Substitutions in a minibinder against a DinB superfamily protein

Our target is a DinB superfamily protein from Bacteroidota.

Target sequence: MKLAQQLANRLNEVLINGKWVTGTNIKSEIINLDWKTATKKINNLNSIADLVFHIDYYIAGVLNVLEGGDLEIKDKFSFNYPPIKSKKDWNALVSKFCKDSEKFITLVSNFTDKELKNSFVNPKYGDFYRNINVIIEHSYYHFGQIILLKKMLKPITKD

Starting binder: LNVYNPDSPYYDEARKIFKEGYEKGLTGFEVQNELKKYLKSKGIREKVIFPFAVKAFRQYAEEGAVGDPDEALDRALRNASRALDAAQRAQ

Backbone model:
């Protein structure tokens, strides 16, 4: 299996349709989540919606570069999105996450080994191989937070 | 606007960018960056153009290594032209 396809498979596993590492994936955990649960903040912690936007912010930013755009990622904007005020708003964020993720997976799968060694924008950001791996690692890190928040927000059943 | 179409005023420079990139051993993303730089100098910012450059150059480089490079270039640009036309019609 080519290196690019291995990276694409790992992205698909965490983002869209996998269960080998964690028994589940981000899409599966959020696609049917109630929007009021998704926007609930426990103390001063980020909500599930905050984390889904945050994960997608970096995916979309790298995707823009792969499509010939400029690197526009700035960490200070990584939680800056319009308030979610309805089921429709939440479904739009989830849909964007899935669309960006699927497109990113497809574009990553087409990389050559030589392209993976190209500098990402310029040498100070490392190569494409490193940046795709950072997306995978960043996604798992915040996915753990999403799962914990879901467990904390589940109603307690009395028996 | 279809820079991969021979009727485009930008076609000759796009073709030259591909050919020089092949001769220098550039990757598809390096050629995309060169094309982006050229088109920005002409005031063209349409992002839809650039993904097709990467795909076309990968095809050109692969096929040119085992066949006639000039024929591979012409075929790759024709394919990019058709794909861009299709993408623009879908909008």
């Amino acid at each position: 299996m080519k290196l690019a396809q291995q990276l694409a498979n790992r992205l698909n596993e965490v983002l869209i349709n996998g269960k080998w590492v964690t028994g589940t994936n981000i899409k599966s955990e959020i696609i049917n989540l109630d929007w009021k649960t998704a926007t609930k903040k426990i103390n001063n912690l980020n909500s599930i919606a905050d984390l889904v936007f945050h994960i997608d912010y970096y995916i979309a930013g790298v995707l823009n570069v792969l499509e010939g755009g400029d690197l526009e990622i700035k960490d200070k904007f990584s939680f800056n999105y319009p308030p979610i005020k309805s089921k429709k708003d939440w479904n739009a964020l989830v849909s964007k996450f899935c669309k960006d993720s699927e497109k990113f997976i497809t574009l990553v799968s087409n990389f050559t080994d030589k392209e993976l060694k190209n500098s990402f924008v310029n040498p100070k950001y490392g190569d494409f191989y490193r940046n795709i791996n950072v997306i995978i690692e960043h996604s798992y890190y915040h996915f753990g937070q999403i799962i914990l928040l879901k467990k904390m927000l589940k109603p307690i059943t009395k028996d | 606007l279809n820079v991969y179409n021979p009727d485009s005023p930008y076609y000759d420079e796009a073709r030259k960018i591909f050919k020089e990139g092949y001769e220098k051993g550039l990757t598809g993303f390096e050629v995309q960056n060169e094309l982006k730089k050229y088109l920005k100098s002409k005031g063209i910012r349409e992002k839809v153009i650039f993904p097709f450059a990467v795909k076309a150059f990968r095809q050109y480089a692969e096929e040119g290594a085992v066949g006639d490079p000039d024929e591979a270039l012409d075929r790759a640009l024709r394919n990019a032209s058709r794909a861009l036309d299709a993408a623009q019609r879908a909008q």

Every structure and binding outcome here is a computed prediction, with no measurement behind it.

We begin with Gly25 to Ala and Lys47 to Ser in the binder: likely a poorer binder than the working design, which is our starting sequence. The backbone of loop residue Gly25 hydrogen-bonds to target Lys114, and Lys47, in helix 3, hydrogen-bonds to target Asn64. The mutant has no reliable pose, so we can only infer that serine falls short of Asn64, or that alanine strains the loop.

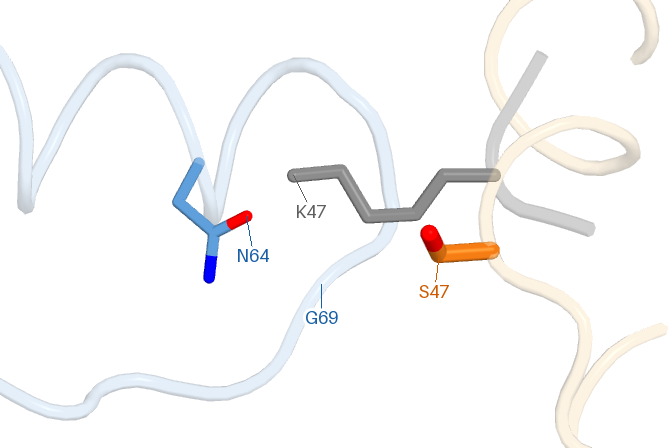
Lys47 to Ser near target Asn64 and Gly69, with the old side chain gray, the new one orange and target residues blue. Only one of the repeated predictions is pictured each time, with dashes for its possible hydrogen bonds; only those that persist from model to model count as bonds in the text.

The modeled complex suggests that Phe29 to His with Lys36 to Glu, both in helix 2, greatly loosens binding. Phe29 rests against target Leu66, Phe111 and Glu115. Lys36 hydrogen-bonds to the backbone of target Gly68 and Gly69 and forms a salt bridge with Asp70. No clear pose emerges, plausibly because histidine is too polar for that patch and glutamate repels Asp70.

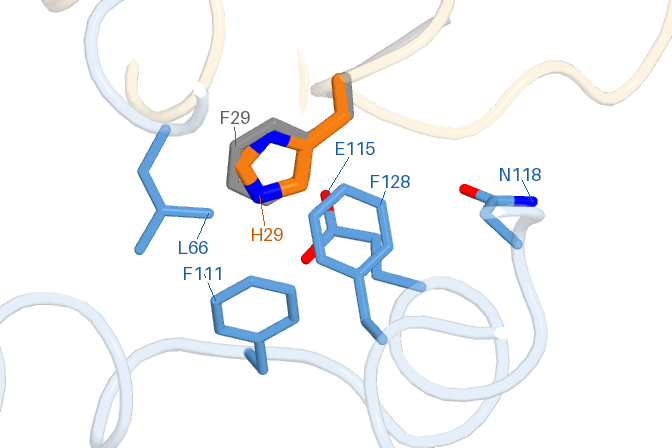
Phe29 to His, laid onto the earlier pose, near target Leu66, Phe111 and Glu115.

Changing Glu30 to Ser and Arg58 to Asn is predicted to hurt binding badly. Glu30, in helix 2, touches target Asn118. Arg58, in helix 3, lies against target Asn110, hydrogen-bonds to its backbone and pairs with Glu115. The mutant's placement is uncertain, but asparagine has neither arginine's reach nor its charge.

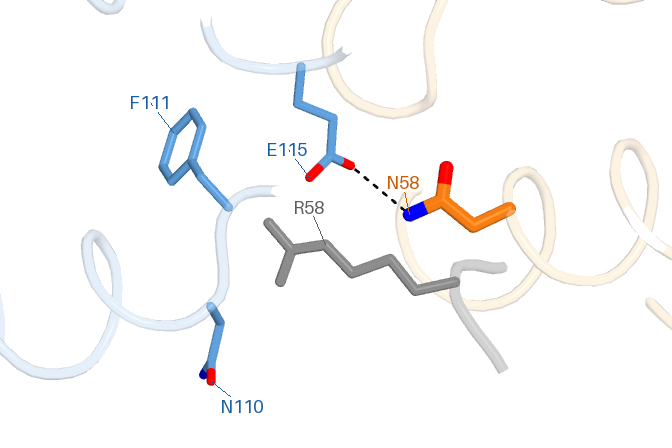
Arg58 to Asn near target Asn110, Phe111 and Glu115.

Now Thr27 to Gln and Arg58 to Thr: likely a far poorer binder. Thr27 sits in a loop against target Lys114, Glu115 and Asn118, hydrogen-bonding to Asn118. We get no dependable pose. Glutamine may fit awkwardly there, and threonine cannot replace the arginine's salt bridge.

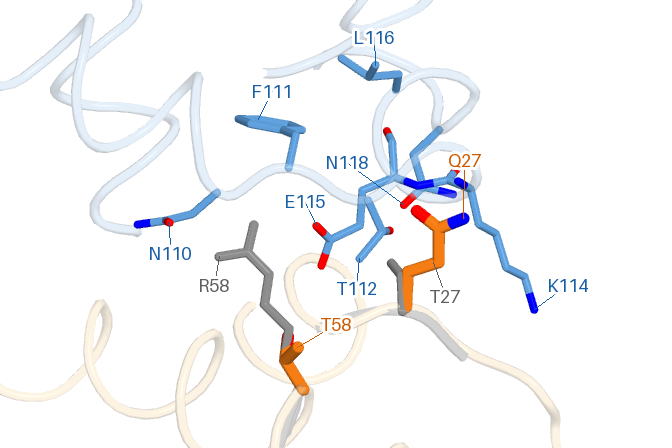
Thr27 to Gln and Arg58 to Thr, laid onto the earlier pose, near target Asn110, Lys114, Glu115 and Asn118.

Modeling suggests that Phe29 to Tyr, Phe50 to Tyr and Val54 to Ile together loosen binding. In helix 3, Phe50 lies on target Gly68, while Val54 only grazes Glu115. The mutant cannot be placed with confidence. Each tyrosine adds a hydroxyl that might be costly to bury, but we cannot separate the three effects.

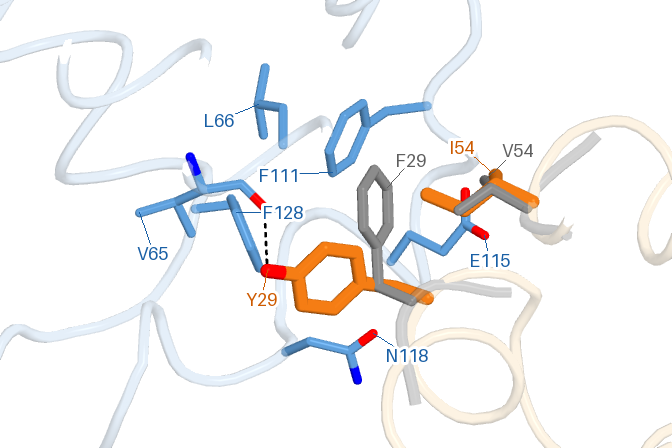
Phe29 to Tyr and Val54 to Ile near target Leu66, Phe111, Glu115 and Phe128.

The combination of Glu30 to Gln, Gln32 to Met and Arg58 to Pro is expected to hurt binding severely. In the working design, Glu30 meets target Asn118 and Gln32 meets Gly68, but the mutant's contacts are unresolved. Proline removes the charge facing target Glu115 and may also distort helix 3.

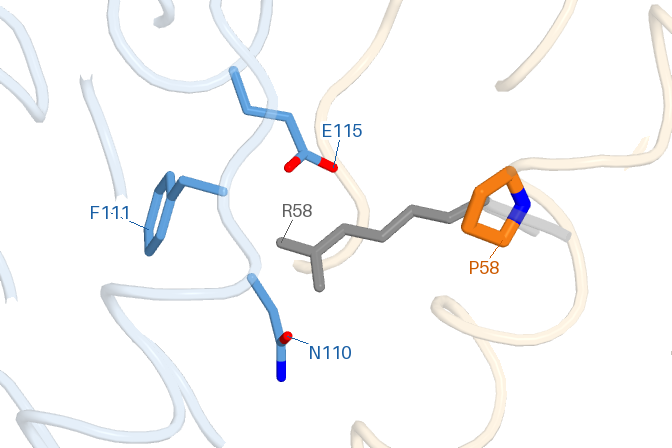
Arg58 to Pro, laid onto the earlier pose, near target Asn110, Phe111 and Glu115.

Take Gly28 to Ala, Phe29 to Ile and Tyr60 to Leu: likely a better binder. Ala28 keeps glycine's backbone hydrogen bond to target Glu115 and may steady helix 2. Ile29 retains target Phe111 and Glu115, gives up Leu66, and gains Asn118 and Phe128, while binder Thr27 stops packing against Asn118. Position 60 has no lasting target contact either way. A branched hydrophobic side chain may suit this patch better than a ring, though the credit is shared. All three substitutions enter the working design.

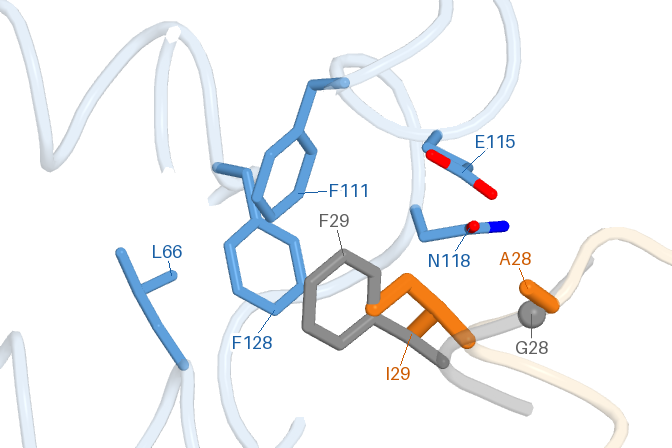
Phe29 to Ile and Gly28 to Ala near target Leu66, Phe111, Glu115, Asn118 and Phe128.

The model suggests that Lys47 to Gly with Pro51 to Leu loosens binding sharply. Lys47 now lies against target Gly69 as well as bonding to Asn64, and Pro51, also in helix 3, touches target Glu67. The mutant finds no convincing pose. Glycine has no side chain to make lysine's contacts, and leucine's part is unclear.

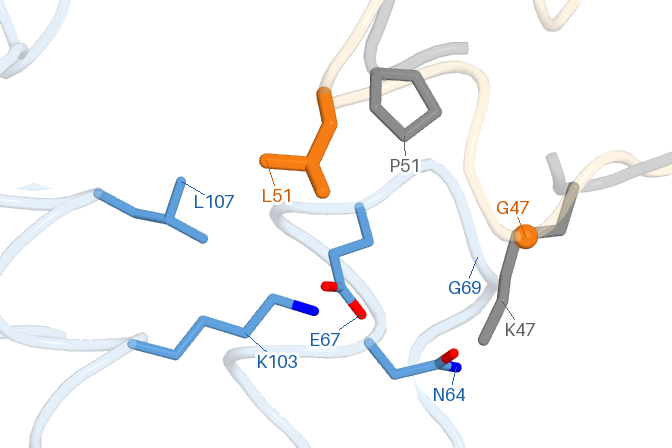
Pro51 to Leu and Lys47 to Gly near target Asn64, Glu67 and Gly69.

Changing Lys36 to Tyr and Lys47 to Glu is predicted to hurt binding greatly. Both lysines face the target's stretch from Asn64 to Asp70, which carries acidic side chains and backbone carbonyls. The new pose is uncertain, but removing two positive charges and adding a negative one probably suits that surface poorly.

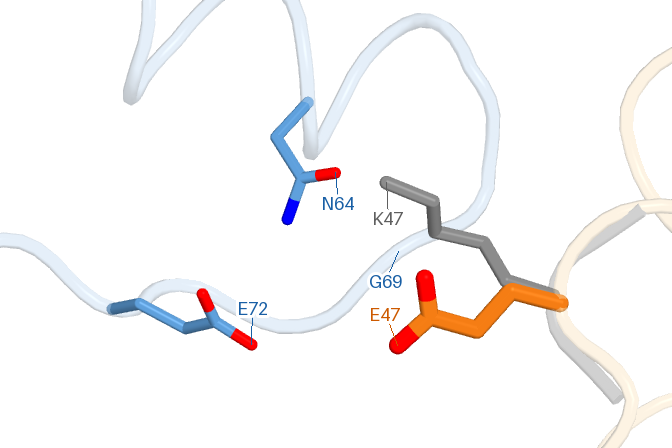
Lys47 to Glu, laid onto the earlier pose, near target Asn64, Gly69 and Glu72.

Next, Glu30 to Asp and Lys47 to Arg: likely on par with the working design. Asp30 keeps the hydrogen bond that Glu30 now makes to target Asn118, but loses the packing. Arg47 preserves the contacts with target Asn64 and Gly69 and adds a salt bridge to Glu72. Keeping both charges seems tolerable, though a gain and a loss could be canceling. Neither substitution is carried forward.

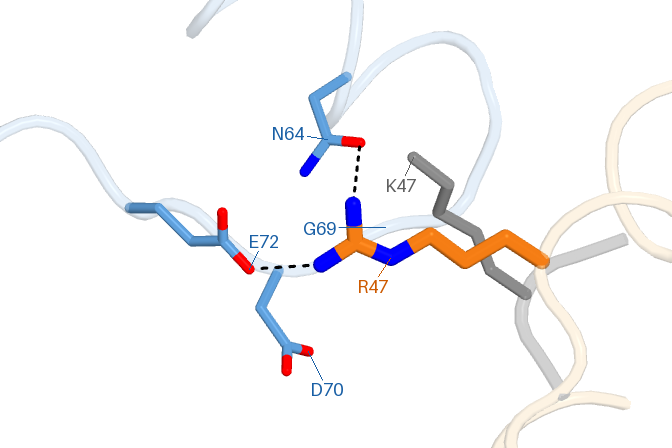
Lys47 to Arg near target Asn64, Gly69, Asp70 and Glu72.

The prediction is that Ala28 to Lys, Lys36 to Gln and Phe50 to Trp loosen binding considerably. No trustworthy pose is available. Ala28 sits close to target Glu115 and Phe50 against Gly68, so larger side chains may crowd either site. Glutamine also removes the charge facing target Asp70.

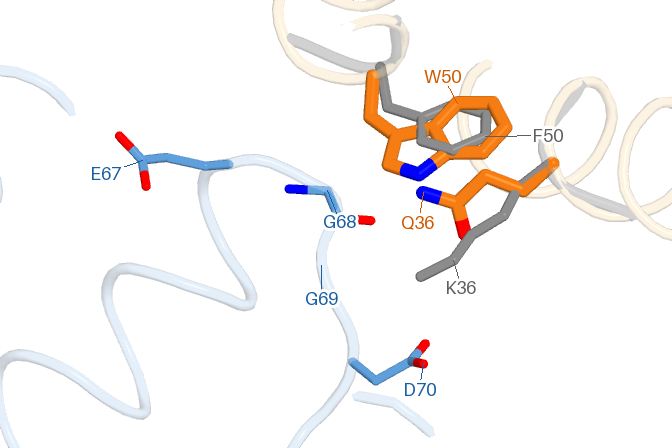
Lys36 to Gln and Phe50 to Trp, laid onto the earlier pose, near target Glu67, Gly68, Gly69 and Asp70.

Changing Tyr4 to Phe and Glu71 to Ala is predicted to help binding. Neither position, one in a loop and the other in helix 4, touches the target consistently before or after, so contacts do not explain this. An effect on the binder's own fold is possible. Both join the working design.

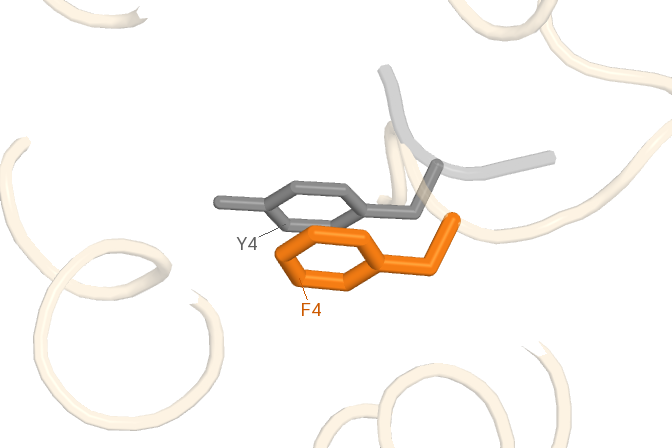
Tyr4 to Phe, with no target residue close enough to draw.

Consider Pro51 to His and Val54 to Ile: likely a better binder. His51 lies against target Glu67 as proline did, and position 54 has no persistent contact before or after. Binder Lys47 gains packing against target Gly68. Meanwhile Ala28 loses its hydrogen bond to target Glu115, and Lys36 loses its bonds to Gly69 and Asp70, so the contacts offer no simple explanation. Ile54 also appeared in the poorer tyrosine mutant, so it is no guarantee by itself. We keep both substitutions.

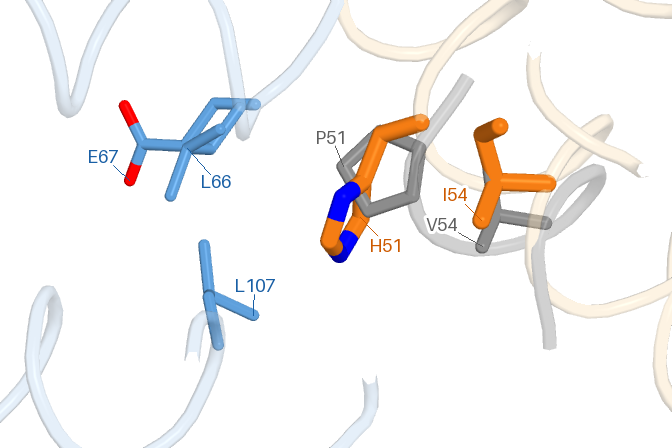
Pro51 to His and Val54 to Ile near target Leu66, Glu67 and Leu107.

Modeling suggests that Ile29 to Asn, Phe50 to Tyr and Arg58 to Ser greatly loosen binding. The mutant has no well-defined pose. Asparagine would put a polar group beside target Phe111 and Phe128, tyrosine a hydroxyl near Gly68, and serine would give up the salt bridge to Glu115. Any of these could matter.

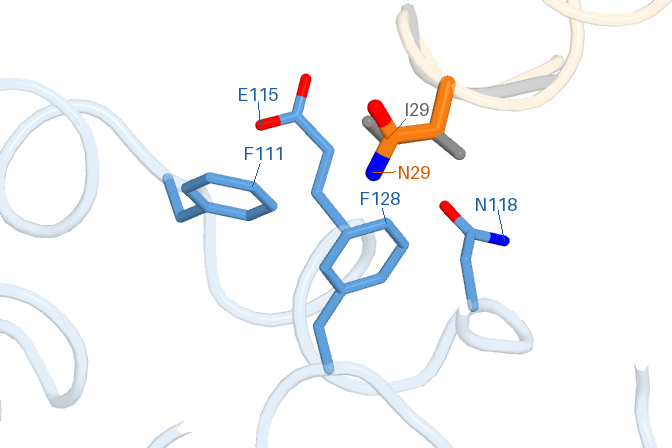
Ile29 to Asn, laid onto the earlier pose, near target Phe111, Glu115, Asn118 and Phe128.

Changing Asn5 to Ser, Gln59 to Leu and Ala72 to Val is predicted to be about neutral for binding. These positions, in a loop, helix 3 and helix 4, make no stable target contact in either form. Binder Arg45 picks up a salt bridge with target Asp70 without evident benefit, and the working design stays as it is.

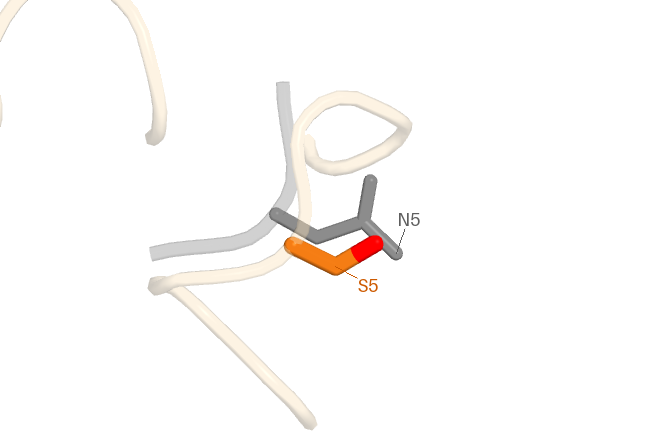
Asn5 to Ser, with no target residue close enough to draw.

Our best design therefore carries Phe4, Ala28, Ile29, His51, Ile54, Leu60 and Ala71. It is predicted to bind far better than the start, with a confidently modeled interface.

Final binder: LNVFNPDSPYYDEARKIFKEGYEKGLTAIEVQNELKKYLKSKGIREKVIFHFAIKAFRQLAEEGAVGDPDAALDRALRNASRALDAAQRAQ

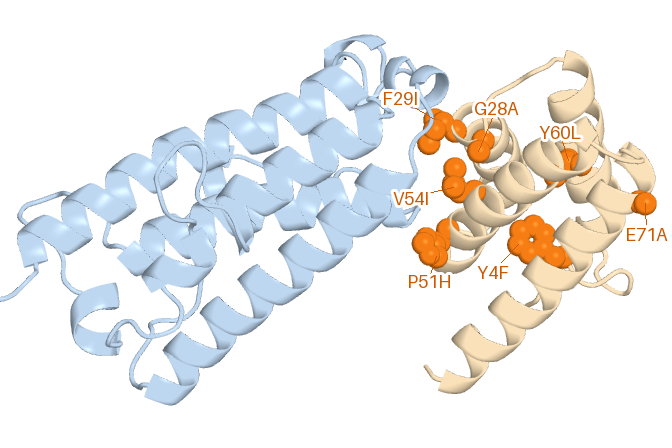
The final complex, with the target pale blue, the binder pale orange and side chains that differ from the start as orange spheres.

So what does this target want? Every mutant combines substitutions, so these preferences are inferences. Around target Phe111 and Phe128, the predictions favor a hydrophobic residue at binder position 29, with isoleucine in the best design. Beside it, Thr27 and an acidic residue at 30 hydrogen-bond to target Asn118. They favor keeping Arg58, which reaches target Asn110 and Glu115, since every mutant replacing it fares far worse.

Along the target's stretch from Asn64 to Asp70, they favor long, positive side chains: lysine or arginine at 47 and lysine at 36. In the final model, Lys47 bonds to target Asn64 and Glu67, Lys36 to the Gly68 backbone, and Lys40 to Asp70, while Phe50 covers Gly68 and His51 meets Glu67. The predictions argue against polar groups at 29, larger rings at 50, a long side chain at 28, and removing or reversing the positive charge at 36, 47 or 58.